Designing a minibinder against a bacterial nucleotidyltransferase domain-containing protein

An arginine on a loop, long and positively charged beside a rigid proline, is the most distinctive residue at this site on a bacterial nucleotidyltransferase domain-containing protein. The site also takes in a helix bearing another arginine and a run of small loop residues flanked by glutamates. All structures and binding effects here are computed estimates that experiments would have to confirm.

The target sequence: MAATLTRDVEEVRRIVLDALRGQAARVFLFGSYARGEARPTSDIDVAILPVAPLTRGTLSLLRERLEESSVASEVDLVDLSDADEALRARVFQEGIEWSASGSV

The starting design, a 64-residue helical minibinder: SRMIQIMQKMVAEATEALSDAYQDKKARYGAESVQARGMLAIYKFVVRKILKPIDDELQALANQ

Predicted starting complex, target first:
Amino acid sequence: MAATLTRDVEEVRRIVLDALRGQAARVFLFGSYARGEARPTSDIDVAILPVAPLTRGTLSLLRERLEESSVASEVDLVDLSDADEALRARVFQEGIEWSASGSV
Amino acid sequence: SRMIQIMQKMVAEATEALSDAYQDKKARYGAESVQARGMLAIYKFVVRKILKPIDDELQALANQ
């Protein structure tokens, strides 16, 4: 149970950070996983805050790699530059930032 | 209620059993094998189309 949730989140983190390597962006896990309320079927909610414009096609390629991964749960990828204020506030309040250093 | 908790546990156990089945095929035949890729497709289908909807309904009932 806990091992599957940990494995899935680690895989999503690896894919997301790899796809954003060399780009100026901040990445957050939010939603049930960030709150410690995730179940094995729960969606994995990930938010991206571009600090500078992403290379064109980055998000499309990232979505494809997530779909091709071994993670069975849906991964909901949100671009915070397109998000309303309420969603941004929620991500900043509850979100867990994934470090480019790989500390998580 | 106790019945809802039992059903939620059953959904979680089914999800883990599918994950274990996939990990077993991957270990035995390799990640790119027909056996592993086929099991992964089943795992994704069952979780997304069957188990997640059931789990969502159970959670909604638990919150009433």

Each mutant is made from the running best, initially this design, and compared with it.

Binder Gln59, in the second helix, lies against target Arg39 and hydrogen-bonds to it. Judge the Q59L mutant: does predicted binding drop?

Prediction: No, it holds steady. Leucine makes no lasting target contact, so the glutamine's hydrogen bond seems dispensable. The starting design stays.

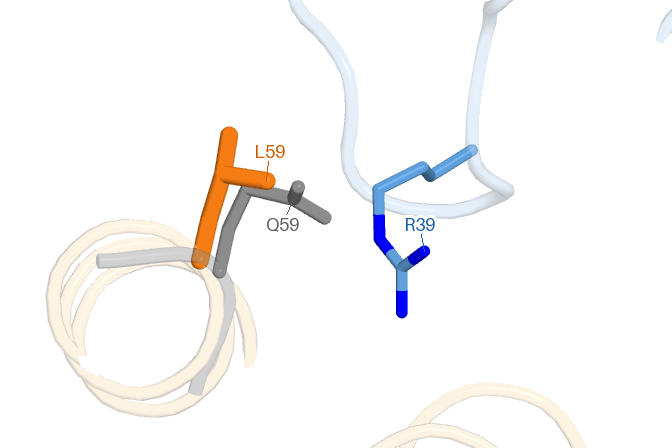
Q59L beside target Arg39, with the old side chain gray, the new one orange and the target blue. Only one of the repeated predictions is pictured each time, with dashes for its possible hydrogen bonds; the text follows the consensus of the predictions, so the two can differ.

Binder Val11, in the first helix, only grazes target Thr41. Does V11I make a better binder in the model?

Prediction: Yes, it does, and V11I is carried forward. Isoleucine still only grazes Thr41, while binder Arg48 gains contact with target Glu74. The local contacts do not explain the gain.

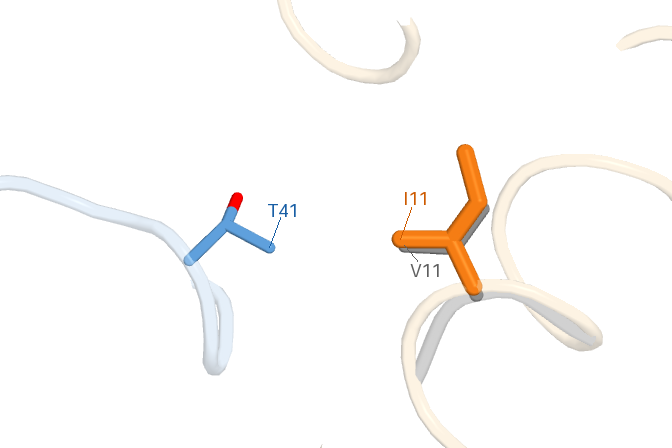
V11I beside target Thr41.

Binder Lys44, in the second helix, hydrogen-bonds to the backbone of target Glu67 and Ser69 and rests on Ala72. Can you tell whether K44H improves predicted affinity?

Prediction: No, it drops sharply. Histidine still touches target Ala72 but bonds to the backbone of Val71 instead. Shorter and mostly uncharged, it probably cannot replace lysine's charged tip among the backbone oxygens.

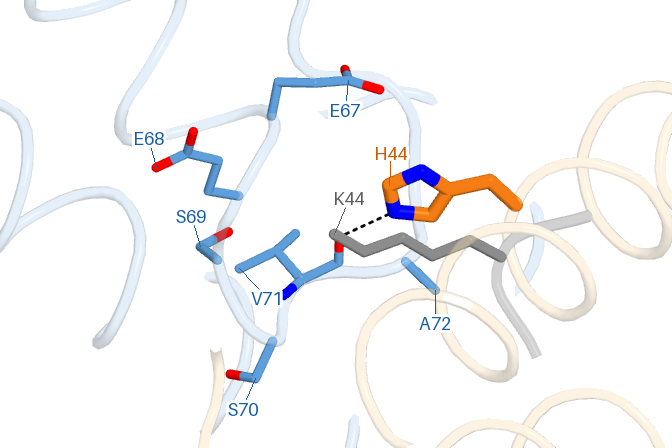
K44H with target residues Glu67 through Ala72.

Binder Tyr22, in the first helix, leans on target Ser70. Judge Y22T: does computed binding drop?

Prediction: No, it stays about level, and the mutation is not kept. Threonine loses the contact, but binder Lys26 gains a hydrogen bond to target Ser70, which may compensate.

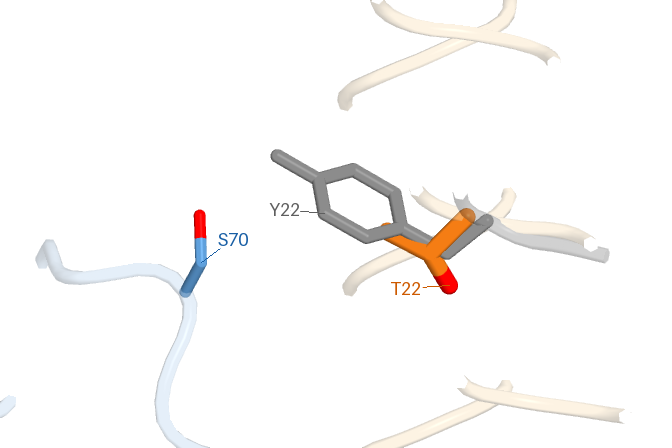
Y22T beside target Ser70.

Binder Lys52, in the second helix, lies against target Thr41. Is K52E expected to make a better binder?

Prediction: No, a far worse one. The mutant cannot be placed reliably on the target, so its contacts are unknown. One possible cause is repulsion between the new glutamate and nearby target Asp43 and Glu74.

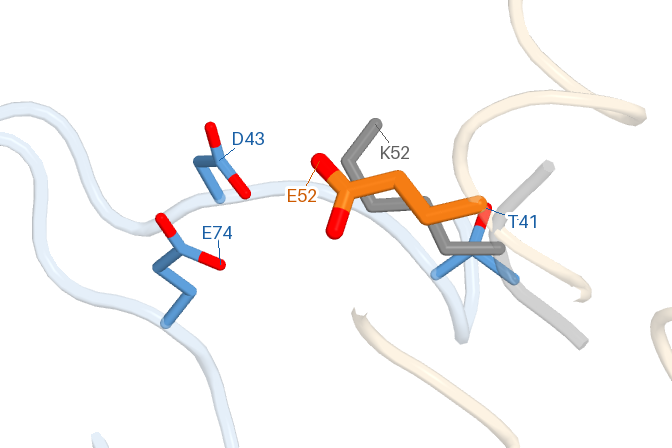
K52E with target Thr41, Asp43 and Glu74.

Return to binder Lys44, which reaches the target backbone at Glu67 and Ser69. Does K44S improve modelled affinity?

Prediction: No, it falls steeply. Serine holds no lasting contact, and the binder shifts, gaining contacts at target Arg39 and Thr41 but losing others at Glu67, Ser70 and Ala72. Serine is probably too short to anchor this end of the interface.

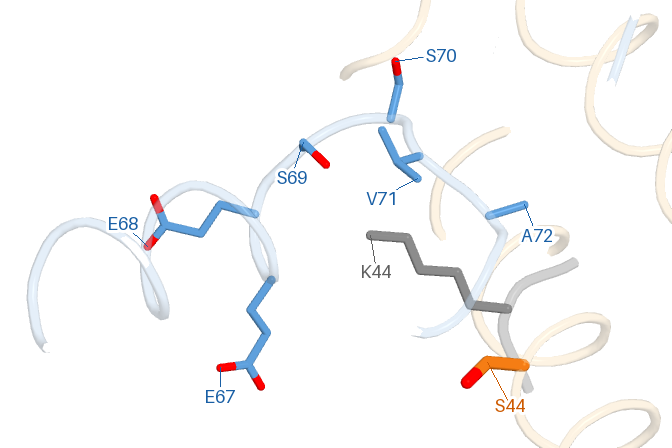
K44S with target residues Glu67 through Ala72.

Binder Arg48, a helical turn beyond Lys44, forms a salt bridge with target Glu67, bonds to the backbone of Val71 and Ala72, and touches Glu74. Judge R48V: does predicted binding drop?

Prediction: Yes, it drops a long way. Valine keeps only the contact with target Glu74, the binder shifts, and its Lys44 loses its backbone bonds. Arginine's polar network may therefore help hold its neighbor in place.

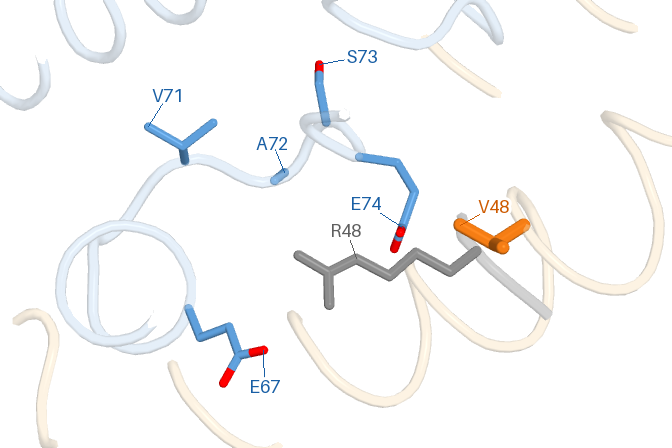
R48V with target Glu67 and Val71 through Glu74.

Binder Ser19, in the first helix, hydrogen-bonds to target Arg7. Does S19D make a better binder in the model?

Prediction: Yes, it does, and S19D joins V11I in the running best. Aspartate forms a salt bridge with Arg7, and this charge pairing is the likely benefit. Elsewhere, binder Lys52 gains contact with target Asp43, while binder Val47 leaves target Ala72.

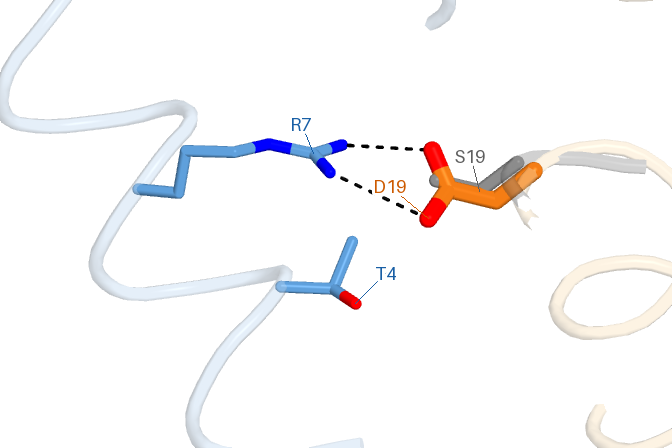
S19D with target Thr4 and Arg7.

Binder Arg28, in the first helix, has no lasting contact with the target. Can you say whether R28K improves predicted affinity?

Prediction: No, it is steady, and arginine stays. Lysine makes no lasting contact either, and a swap that preserves charge away from the interface plausibly matters little.

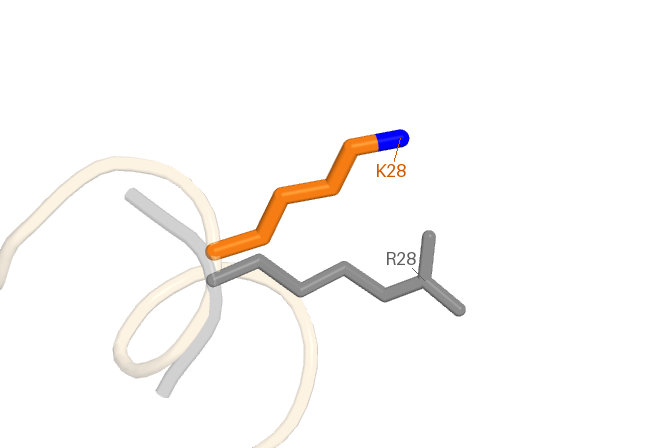
R28K, with no target residue near enough to draw.

Binder Lys52 now lies against both Thr41 and Asp43 of the target. Judge K52L: does computed binding drop?

Prediction: Yes, severely, and no trustworthy bound arrangement emerges. Because neutral leucine also fares badly, repulsion alone cannot explain this position. Lysine's reach and positive charge near target Asp43 may both matter.

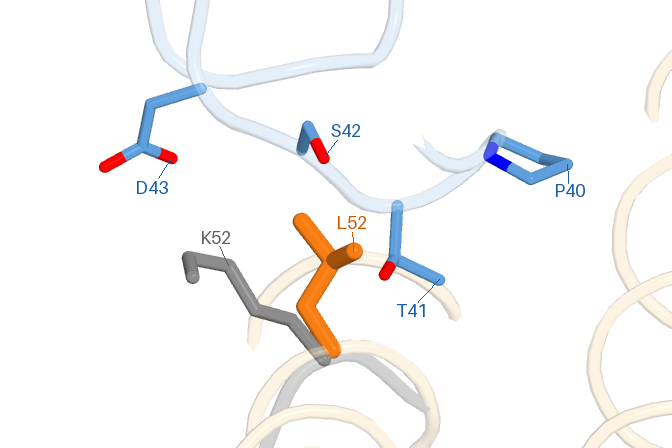
K52L overlaid on the earlier design's pose, with target Pro40 through Asp43.

Binder Lys44 still bonds to the target backbone at Glu67 and Ser69. Is K44N expected to make a better binder?

Prediction: No, a much worse one. Asparagine merely brushes target Ala72, and binder Arg48 loses its salt bridge to target Glu67. A polar group apparently is not enough without lysine's length and charge.

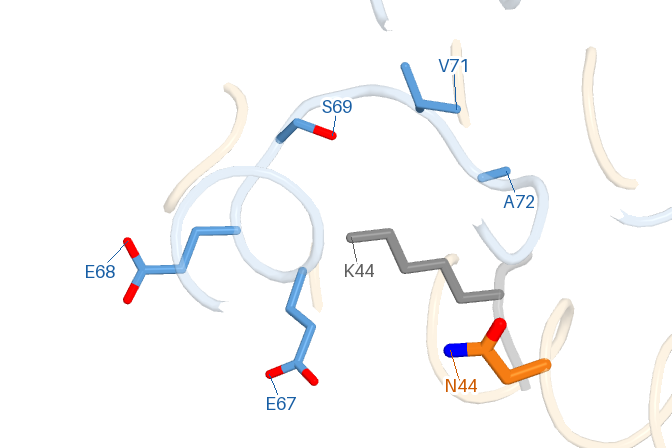
K44N with target Glu67, Ser69, Val71 and Ala72.

Binder Thr15, in the first helix, sits against target Pro40. Does T15N improve modelled affinity?

Prediction: No, it is about the same, so threonine stays. Asparagine also sits against Pro40, which may be all this position needs, although binder Ala12 loses touch with that proline.

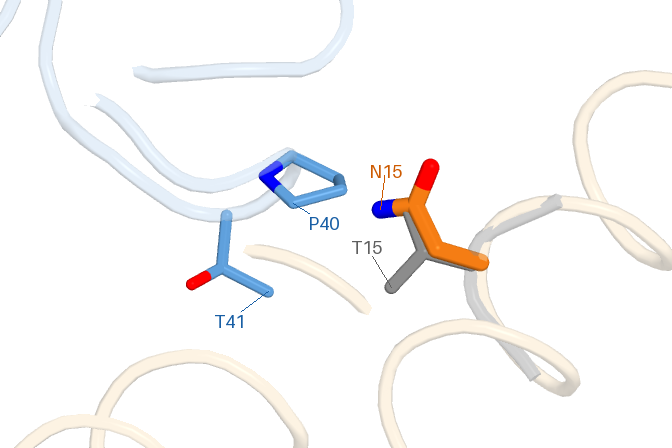
T15N with target Pro40 and Thr41.

In the running best, binder Ala12 touches target Pro40 from the first helix. Judge A12E: does predicted binding drop?

Prediction: No, it climbs, and A12E is carried forward. Glutamate keeps the Pro40 contact, reaches target Met1 and forms a salt bridge with target Arg39, which also gains a backbone hydrogen bond with binder Gln8. The likely advantage is added charge pairing with no sacrifice of packing.

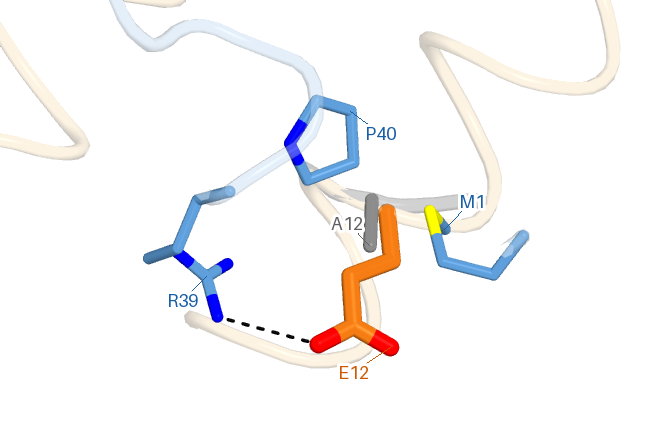
A12E with target Met1, Arg39 and Pro40.

In this new running best, binder Lys44 retains its bonds to the backbone of target Glu67 and Ser69. Does K44S make a better binder in the model here?

Prediction: No, a far worse one. Serine touches target Ala72 and bonds to its backbone but misses Glu67 and Ser69. The gains on the first helix apparently cannot cover that loss.

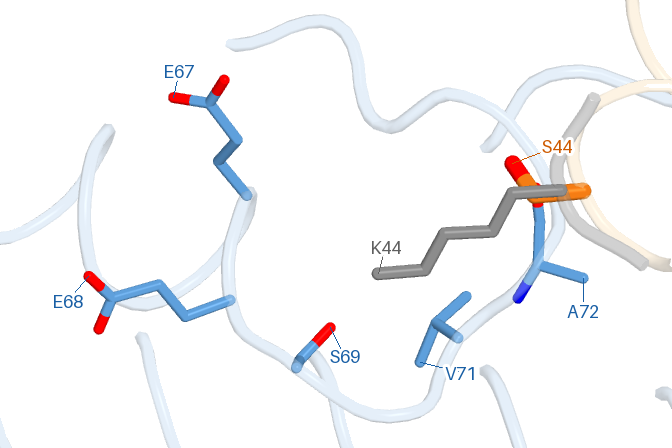
K44S with target Glu67, Ser69, Val71 and Ala72.

Binder Lys44 offers that same stretch of target backbone a positive charge, which arginine also carries. Can you tell whether K44R improves predicted affinity?

Prediction: No, it drops sharply. Arginine keeps lysine's contacts and adds a bond to the backbone of target Val71 and a salt bridge with Glu67. However, binder Arg48 loses its bridge to Glu67, and binder Glu12 its bridge to target Arg39. The bulkier group may compete with Arg48 and unsettle the wider interface.

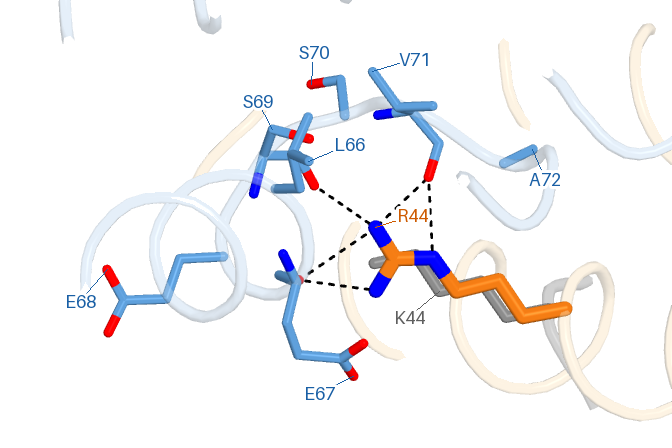
K44R with target residues Leu66 through Ala72.

Binder Leu51, in the second helix, just brushes target Thr41. Judge L51G: does computed binding drop?

Prediction: Yes, it drops. Glycine is likewise in marginal contact with Thr41, so the contacts offer little explanation. Its flexibility may weaken the helix.

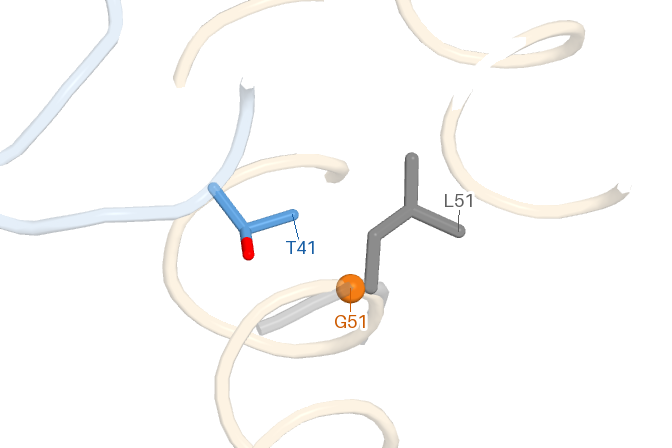
L51G beside target Thr41.

Binder Arg48 now forms salt bridges with target Glu67 and Glu74 and bonds to the backbone of Ala72 and Ser73. Is R48F expected to make a better binder?

Prediction: No, a much worse one. The ring lies against target Thr41, Ser73 and Glu74, but the arginine's polar bonds vanish, and binder Lys44 loses its bond to target Glu67. Nonpolar bulk seems a poor substitute on this acidic patch.

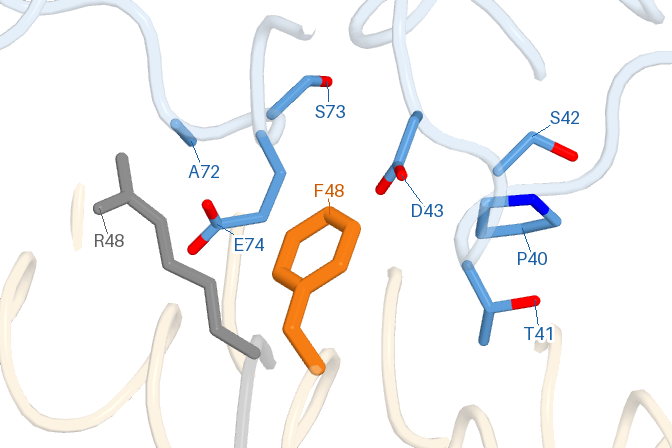
R48F with target Pro40 through Asp43 and Ala72 through Glu74.

Consider binder Arg48 again, paired with target Glu67 and Glu74. Does R48T improve modelled affinity?

Prediction: No, it drops. Threonine only rests against Glu74. Like valine and phenylalanine, it probably suffers from lacking arginine's salt bridges and backbone bonds. The other contacts survive, which may explain the less severe loss.

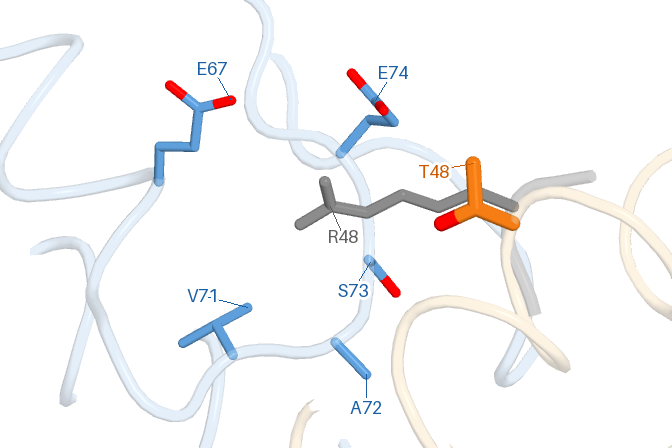
R48T with target Glu67 and Val71 through Glu74.

The overall best design carries V11I, S19D and A12E. It is predicted to bind far better than the start, and its interface is modelled with confidence.

Its sequence: SRMIQIMQKMIEEATEALDDAYQDKKARYGAESVQARGMLAIYKFVVRKILKPIDDELQALANQ

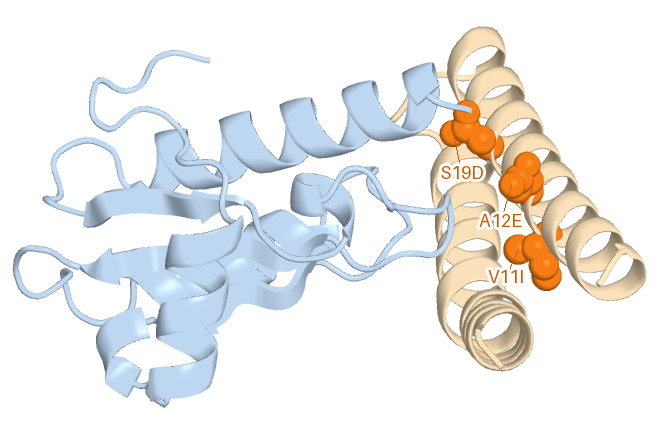
The final complex, with the target pale blue, the binder pale orange and the side chains changed by V11I, A12E and S19D as orange spheres.

The predictions favor a binder whose second helix carries three particular basic residues: Lys44 for the target backbone at Glu67 and Ser69, Arg48 for target Glu67, Glu74 and the loop between them, and Lys52 beside target Thr41 and Asp43. Every replacement tried at these positions lowers predicted binding, even arginine for Lys44, so shape appears to matter along with charge.

On the first helix, the predictions favor acidic side chains facing the target's arginines, with Glu12 for Arg39 and Asp19 for Arg7. They also favor isoleucine over valine at binder position 11, for unclear reasons. Binder positions 15, 22, 28 and 59 tolerate the mutations tried. The changes to avoid are glycine at position 51 and any that shorten, neutralize or crowd the basic anchors.